Supplementary Note: Computed effects of mutations in a nanobody directed at a DUF2621 family protein from Omnitrophica

Target, DUF2621 family protein from an Omnitrophica bacterium (possibly one domain of it): MDVKWDQKTKEHFDQIITNLPQFHRSIAEQLVKESAESLARERNSQSVQENDLVIAFFNEVPPAFKDMMKRLFNQQGIDYTKYVKE
Starting nanobody (VHH), the first parent sequence: EVQLVESGGGLVQPGGSLRLSCAASGYTSGIELRGWYRQAPGKGREFVAAIYRSGSAAYADSVKGRFTISRDNSKNTVYLQMNSLRAEDTAVYYCAATGESDLDYIYWGQGTQVTVSS

Co-folded model of the target and the binder:
Amino acid sequence: MDVKWDQKTKEHFDQIITNLPQFHRSIAEQLVKESAESLARERNSQSVQENDLVIAFFNEVPPAFKDMMKRLFNQQGIDYTKYVKE
Amino acid sequence: EVQLVESGGGLVQPGGSLRLSCAASGYTSGIELRGWYRQAPGKGREFVAAIYRSGSAAYADSVKGRFTISRDNSKNTVYLQMNSLRAEDTAVYYCAATGESDLDYIYWGQGTQVTVSS
């Protein structure tokens, strides 16, 4: 069943995807979307929130992207350290 | 440096199947993402499917449920199983790979023609 996205969280997701290297965008978008929606469902939420998005990105993209993800979240004004360390 | 060689293209009837292969050689230990793109006459190159080293895979909406990407690490080869082929799948199919260190650099194969026609 479809889960909705918090509007601001969706805007951040879309902006981060656009800033990824071109050949990673499609696969990262699909994997992160599916993971974030699954996380929201597991906590019985009707919407994907910032915590779901951050956790999904760090879970689904390869470790080589970790520093890039930190920079992209900071550019969006997201304090990712609330959800993940390092 | 990495070299990619595609094979398995050909002529097939609508509803038929083909399996494309992409063998990689050279310095392959740094490859993180492998995928397939295609280019039909008069169109730009479009995403078809990709797979991370982890085995996680993604597909363009137009091929979901019909195409499956897989990998055989022992042969440094990635496969695209194409089922239920349609005329609109006709294109040159390109294998692509990108590493974990140079995220913007893409290795391309030379392409293999897939033609779906009666």
């Amino acid at each position: 069943m479809d889960v909705k996205w918090d509007q601001k969280t969706k805007e951040h997701f879309d902006q981060i995807i656009t800033n990824l290297p071109q050949f990673h965008r499609s696969i990262a978008e699909q994997l992160v979307k599916e993971s974030a929606e699954s996380l929201a469902r597991e906590r019985n939420s009707q919407s994907v929130q910032e915590n779901d998005l951050v956790i999904a990105f760090f879970n689904e993209v390869p470790p080589a992207f970790k520093d890039m993800m930190k920079r992209l979240f900071n550019q969006q004004g997201i304090d990712y350290t609330k959800y993940v360390k390092e | 440096e990495v070299q990619l060689v595609e094979s398995g293209g050909g002529l097939v009837q609508p509803g038929g199947s083909l399996r494309l292969s992409c063998a990689a050689s050279g310095y392959t230990s740094g490859i993180e993402l492998r995928g397939w793109y295609r280019q039909a006459p008069g169109k730009g190159r479009e995403f078809v499917a990709a797979i991370y080293r982890s085995g996680s895979a993604a597909y363009a909406d137009s091929v979901k449920g019909r195409f499956t990407i897989s990998r055989d690490n022992s042969k440094n080869t990635v496969y695209l199983q194409m089922n239920s082929l349609r005329a609109e799948d006709t294109a040159v199919y390109y294998c692509a790979a990108t590493g974990e260190s140079d995220l913007d650099y893409i290795y391309w194969g030379q392409g293999t023609q897939v033609t779906v026609s009666s």

Residues are numbered sequentially along each chain as shown. Nothing here was measured in a laboratory: the structures are predicted, and each effect was called from a structure prediction model's own score for the interface. Each variant was compared with the parent sequence of the moment, which was replaced only when a variant was predicted to bind better.

The site on the target was formed mainly by helices, with P21, V61 and P62 in loops. It was largely nonpolar, with F23, I27, L31, A64, F65 and M68 exposed to the binder, but H24, S26, Q30 and E60 added polar groups. In the starting model, binder residue Y52 in CDR2 lay against target I27, L31 and P62 and formed an H-bond to H24. Nearby, S56 touched L31, A58 touched I27 and Q30, A50 touched I27, and the backbone of Y59 formed an H-bond to Q30. From CDR1, L33 met F23, H24 and I27, while E32 met P62. In CDR3, L103 contacted P21 and F65, and I106 contacted F23. Framework residues Y37 and W108 also touched F23, and F47 touched S26.

The first variant carried S56→G/A58→S, both in CDR2, and was predicted to bind worse than the parent sequence, which was retained. G56 kept only marginal contact with target I27 and L31. S58 still touched I27 and Q30 and added H-bonds to Q30 and to the backbone of S26. Elsewhere, the Y52 H-bond to H24 was lost, as were the contacts of L103 with P21 and W108 with F23. The new polar contacts perhaps did not repay these losses, though the two mutations cannot be separated.

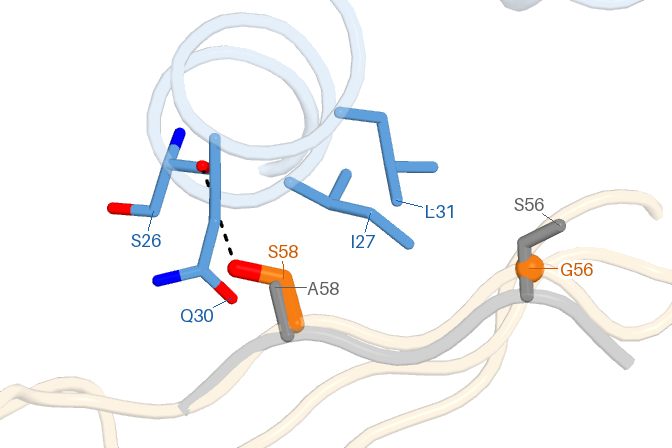
Close-up of S56→G/A58→S, with the old side chains in gray, the new ones in orange and target residues S26, I27, Q30 and L31 in blue. Throughout, dashed lines are the polar contacts of just the one model drawn; the discussion ignores those that don't recur across predictions.

The next variant combined S56→Y in CDR2 with T98→N in CDR3. It was disfavored by the calculation, and the parent sequence stood. Y56 reached much further than serine, touching I27 and L31 and forming H-bonds to E34 and to the backbone of Q30 and L31. N98 contacted F23 and H24, with an H-bond to H24, where T98 had made only slight contact. Yet Y52 lost its own H-bond to H24, and L103 exchanged P21 for A64. More local contacts did not bring a better prediction, and the contacts do not show which mutation was responsible.

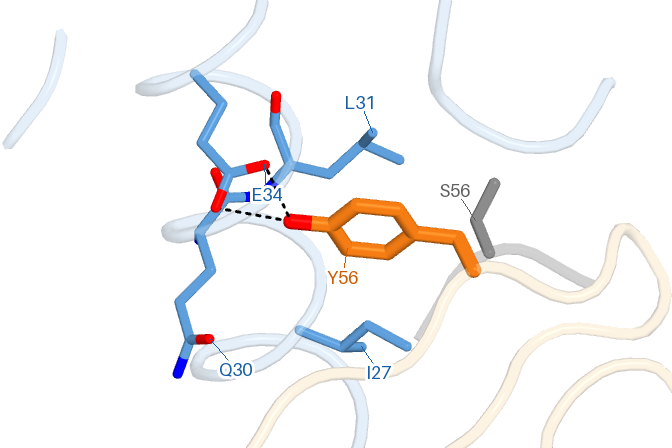
Close-up of S56→Y, with target residues I27, Q30, L31 and E34.

E100→L/I106→G changed two CDR3 positions. This variant, too, was predicted to bind worse, leaving the parent sequence unchanged. L100 gained nonpolar contacts with P62, A64 and F65, where E100 had only approached A64. G106, having no side chain, retained little of the I106 contact with F23, and L103 came away from both P21 and F65. The gain at one end of the loop may have been outweighed by losses at the other.

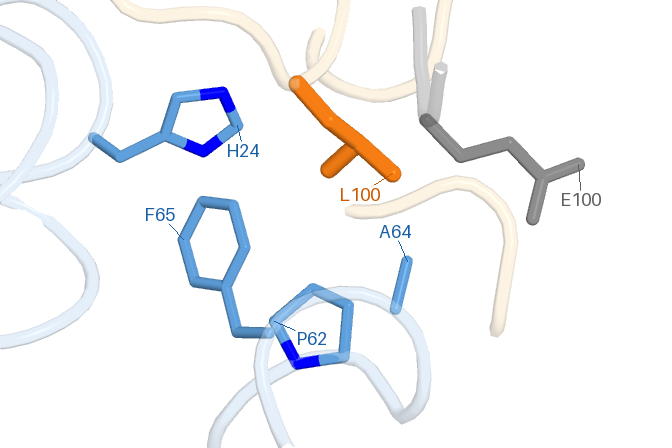
Close-up of E100→L, with target residues H24, P62, A64 and F65.

S56→F was then tested alone. The calculation strongly disfavored it, so the parent sequence was kept. S56 had rested against L31, but the model could not place F56 with confidence, so no contacts can be read for the new side chain. Phenylalanine is much bulkier than serine and has no polar group, which may suit this position poorly.

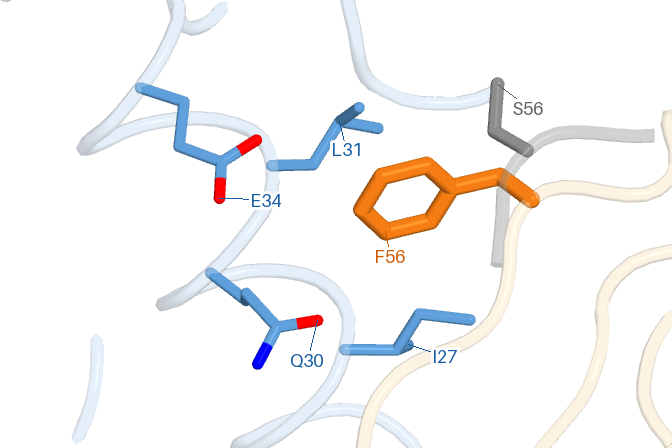
Close-up of S56→F, with target residues I27, Q30, L31 and E34.

At the same position, S56→A was predicted to bind about as well as the parent sequence, which was not replaced. A56 kept the contact with L31, and the only listed loss was that of framework W108 with F23. Alanine is close to serine in size, so the serine hydroxyl was probably not essential here.

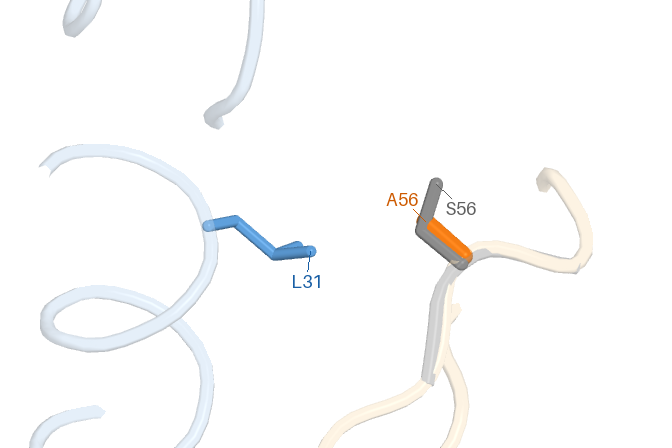
Close-up of S56→A, with target residue L31.

T98→R, a single mutation in CDR3, was predicted to bind far worse, and the parent sequence remained in place. T98 had made only slight contact with H24. The arginine had no reliable placement in the model. A long, positively charged side chain may be hard to accommodate beside this mostly nonpolar part of the target, although no modelled contact can confirm that.

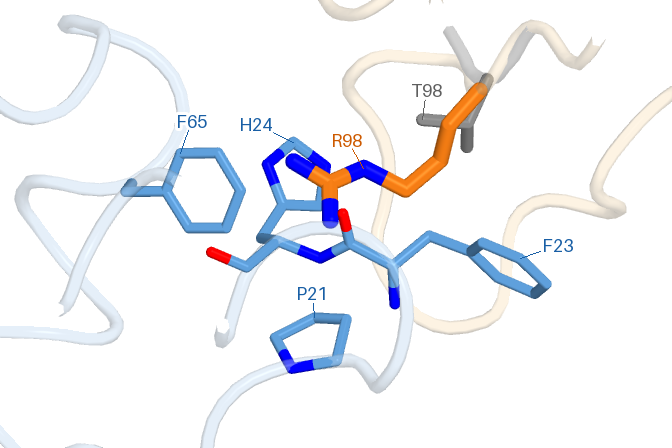
Close-up of T98→R, the variant laid onto the earlier design's pose, with target residues P21, F23, H24 and F65.

A58→E/L103→Y paired a CDR2 mutation with one in CDR3. The variant was strongly disfavored, and the parent sequence was carried on. A58 had sat against I27 and Q30, and L103 against P21 and F65; neither replacement was confidently positioned. Glutamate would bring a negative charge close to nonpolar I27, a plausible difficulty, but the result cannot be assigned to either mutation.

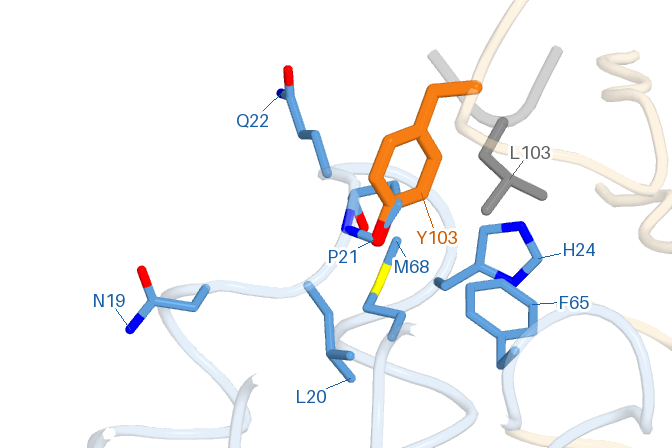
Close-up of L103→Y, the variant laid onto the earlier design's pose, with target residues N19, L20, P21, Q22, H24, F65 and M68.

Y59→F, in CDR2, left predicted binding essentially unchanged, and the parent sequence was retained. The contact at this position was an H-bond from the binder backbone to Q30, and F59 preserved it. Because the side chain did not make that bond, removing its hydroxyl would be expected to matter little. W108 again lost its contact with F23, as in the equally neutral S56→A variant.

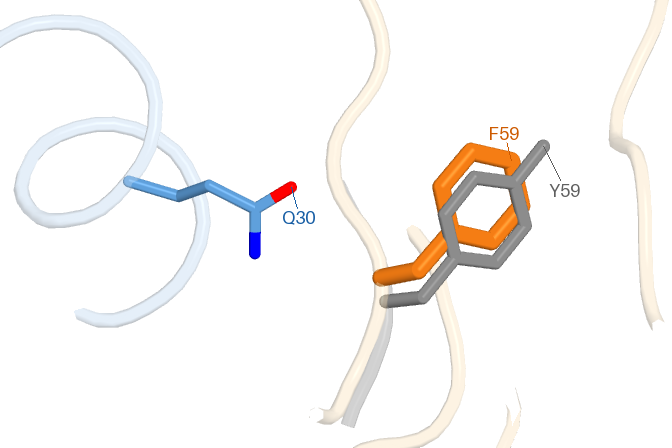
Close-up of Y59→F, with target residue Q30.

A58→G/I106→Y came next, and the calculation disfavored it relative to the unchanged parent sequence. G58 made only slight contact with I27 and L31, losing the alanine's hold on Q30. Y106 still lay against F23 and added H-bonds to the backbone of Q22 and F23. L103, however, gave up both P21 and F65. As in the E100→L/I106→G variant, the loss of L103 contacts accompanied a worse prediction, but this does not establish the cause.

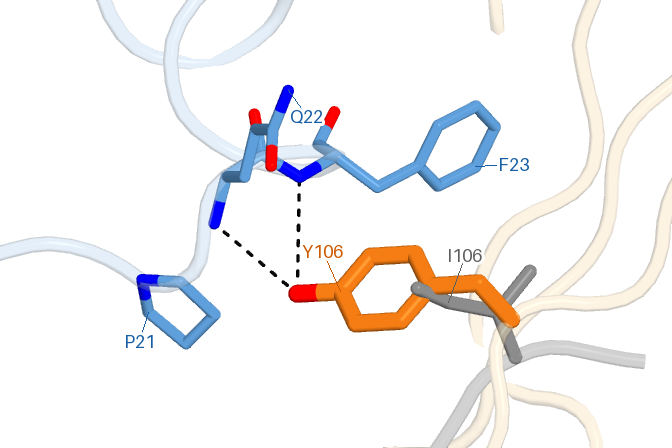
Close-up of I106→Y, with target residues P21, Q22 and F23.

Y52→F/Y59→F removed two hydroxyls from CDR2. It was predicted to bind far worse, and the parent sequence stayed as it was. Neither phenylalanine was placed with confidence. Since Y59→F alone had been neutral, the drop points to Y52→F, or to the two acting together. Phenylalanine cannot replace the side-chain H-bond from Y52 to H24, which may have contributed.

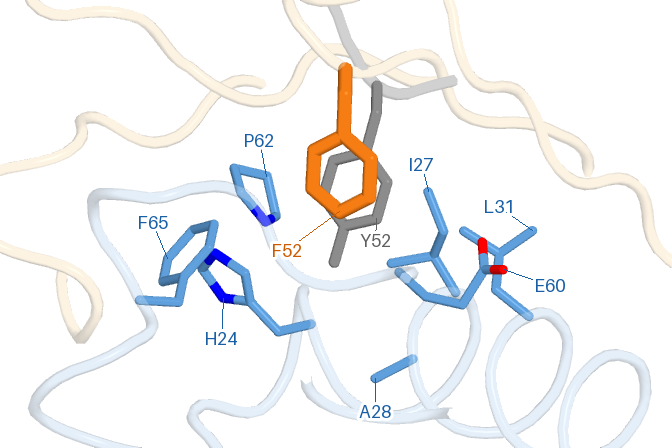
Close-up of Y52→F, with target residues H24, I27, A28, L31, E60, P62 and F65.

Y52→R/D104→W joined a CDR2 mutation to one in CDR3 and was predicted to bind worse, so the parent sequence held. R52 kept contact with I27 and P62 and formed an H-bond to the backbone of E60, but lost L31 and the H-bond to H24. W104 touched L20 and P21, where D104 had only come near P21. A50 also lost I27, and W108 lost F23. Arginine lacks tyrosine's aromatic ring, which may have weakened the fit at position 52, though W104 could have contributed.

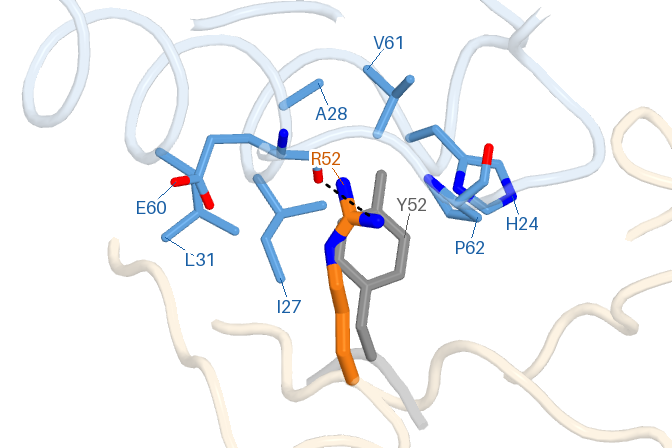
Close-up of Y52→R, with target residues H24, I27, A28, L31, E60, V61 and P62.

A50→S/I106→P, in CDR2 and CDR3, was favored by the calculation and became the new parent sequence. S50 made less contact with I27 than alanine had, while P106 kept the contact with F23. Y52 now touched H24 as well as bonding to it, and the backbone of G99 formed an H-bond to H24. These gains came despite the loss of L103 contacts with P21 and F65. Proline restricts the backbone, which might have helped to settle CDR3, but the share owed to each mutation is unknown.

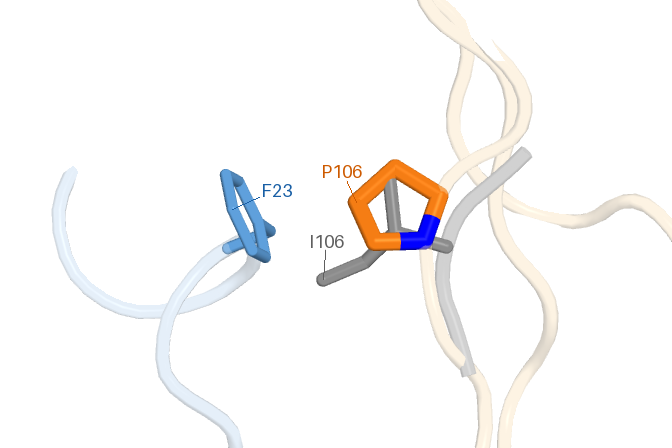
Close-up of I106→P, with target residue F23.

On this background, Y52→W/S56→G altered CDR2 twice. It was predicted to bind better and in turn became the parent sequence. W52 kept the H-bond to H24 and the contacts with H24, I27, L31 and P62, and extended to A28, E60 and V61. G56 retained only marginal contact with I27 and L31, while T98 gained contact with F23. The larger aromatic surface of tryptophan is a likely contributor, but S56→G was not tested separately on this background.

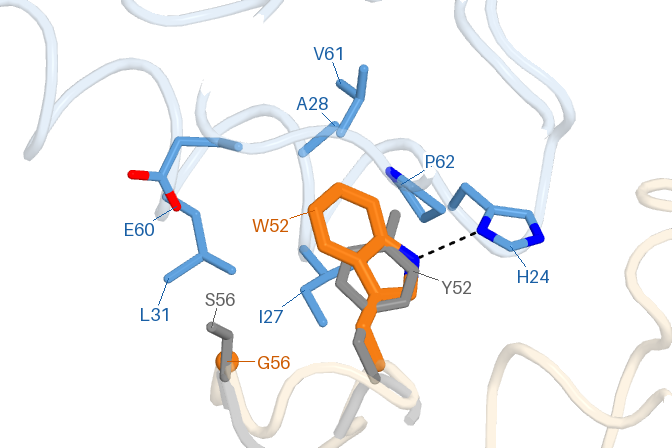
Close-up of Y52→W/S56→G, with target residues H24, I27, A28, L31, E60, V61 and P62.

G56→M/L103→A was tested against that sequence and was strongly disfavored, so the parent sequence was kept. Before the change, G56 made little contact, whereas L103 touched P21, H24 and F65 and its backbone formed an H-bond to H24. Neither new residue was placed reliably. Alanine offers far less nonpolar surface than leucine, and methionine adds bulk at position 56; either change could have contributed.

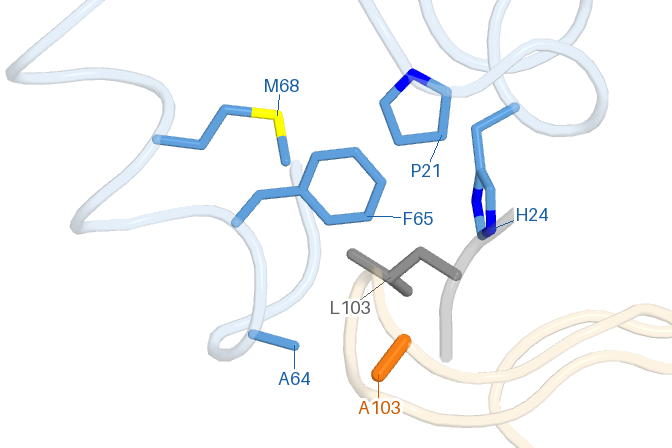
Close-up of L103→A, the variant laid onto the earlier design's pose, with target residues P21, H24, A64, F65 and M68.

G99→L, a single CDR3 mutation, was predicted to bind better and was adopted as the parent sequence. In this background G99 had no steady contact with the target, and neither did L99. The contacts therefore do not explain the improvement. An effect on the loop itself is possible, but the model gives no direct evidence of one.

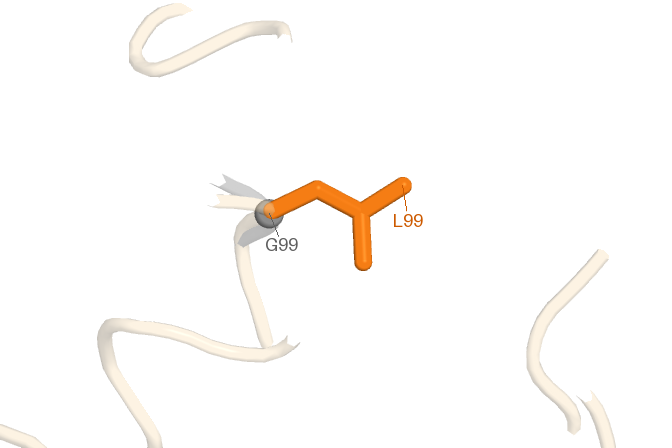
Close-up of G99→L, with no target residue close enough to be drawn.

T98→P/D104→E changed two further CDR3 positions and was predicted to bind far worse; the parent sequence was not replaced. T98 had touched F23 and formed an H-bond to H24, whereas P98 only touched H24. E104 left P21 and came marginally near F23. W52 also lost its H-bond to H24 and its contacts with A28 and L31, gaining only F65. Proline has no hydroxyl with which to replace the threonine H-bond, a probable part of the loss, but D104→E may have added to it.

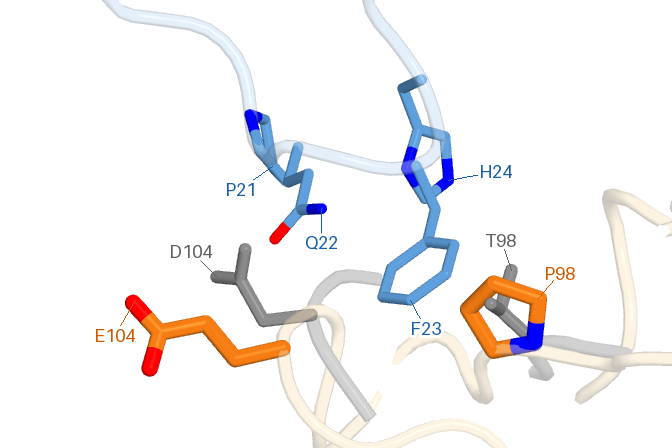
Close-up of T98→P/D104→E, with target residues P21, Q22, F23 and H24.

I51→W/W52→F altered adjacent CDR2 residues. The calculation strongly disfavored the pair, and the parent sequence was retained. I51 had made only slight contact with I27, while W52 bonded to H24 and touched I27, A28, L31, V61 and P62. Neither replacement had a dependable position. Phenylalanine is smaller than tryptophan and cannot form its side-chain H-bond, which may account for part of the drop; the added bulk at position 51 is another candidate.

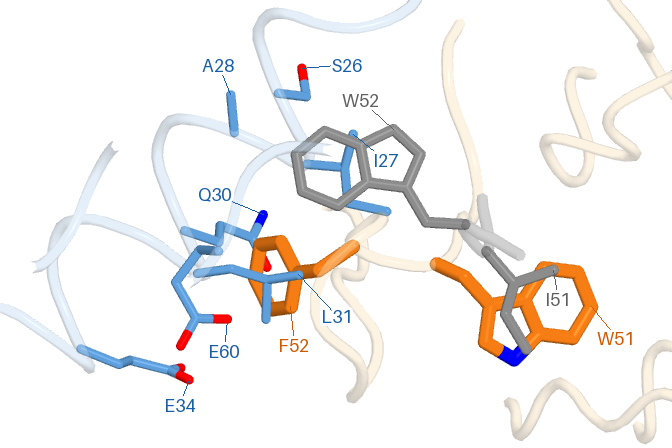
Close-up of I51→W/W52→F, the variant laid onto the earlier design's pose, with target residues S26, I27, A28, Q30, L31, E34 and E60.

The overall best sequence therefore carried A50→S/Y52→W/S56→G/G99→L/I106→P and was predicted to bind far better than the starting nanobody: EVQLVESGGGLVQPGGSLRLSCAASGYTSGIELRGWYRQAPGKGREFVASIWRSGGAAYADSVKGRFTISRDNSKNTVYLQMNSLRAEDTAVYYCAATLESDLDYPYWGQGTQVTVSS

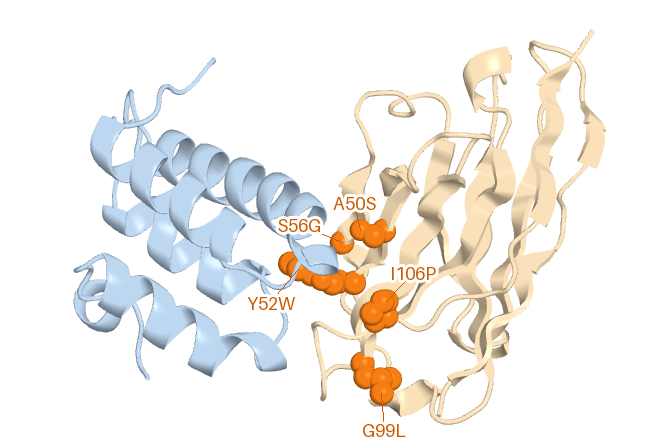
The whole final complex, with the target in pale blue, the binder in pale orange and the side chains that differ from the start shown as orange spheres.

Taken together, the predictions favored a binder that covers the nonpolar surface around F23, I27, L31, P62 and F65 while also bonding to H24. Position 52 was central: it called for a large aromatic side chain that can also form an H-bond, as tryptophan and tyrosine do. Variants with phenylalanine or arginine there did worse, although each carried a second mutation. At position 56 small residues were preferred. Alanine matched serine, glycine occurred in the best sequence, and phenylalanine alone was strongly disfavored; tyrosine and methionine fared poorly in combinations.

Alanine at position 58 was best left alone, since serine, glycine and glutamate all appeared in disfavored pairs. At position 59 the backbone H-bond to Q30 mattered more than the tyrosine hydroxyl. In CDR3, leucine at 103 supplied nonpolar contact with P21 and F65, and threonine at 98 combined contact with F23 and an H-bond to H24. Arginine at 98 was clearly to be avoided, while the evidence against asparagine and proline there came only from pairs. Position 106 lay against F23, where proline was part of a favored pair and glycine and tyrosine were part of disfavored ones. Leucine at 99 was favored without a contact to explain it. A final caution is that added contacts alone were a poor guide: several variants gained H-bonds or nonpolar contacts and were still predicted to bind worse, often when Y52 or L103 lost contacts of its own.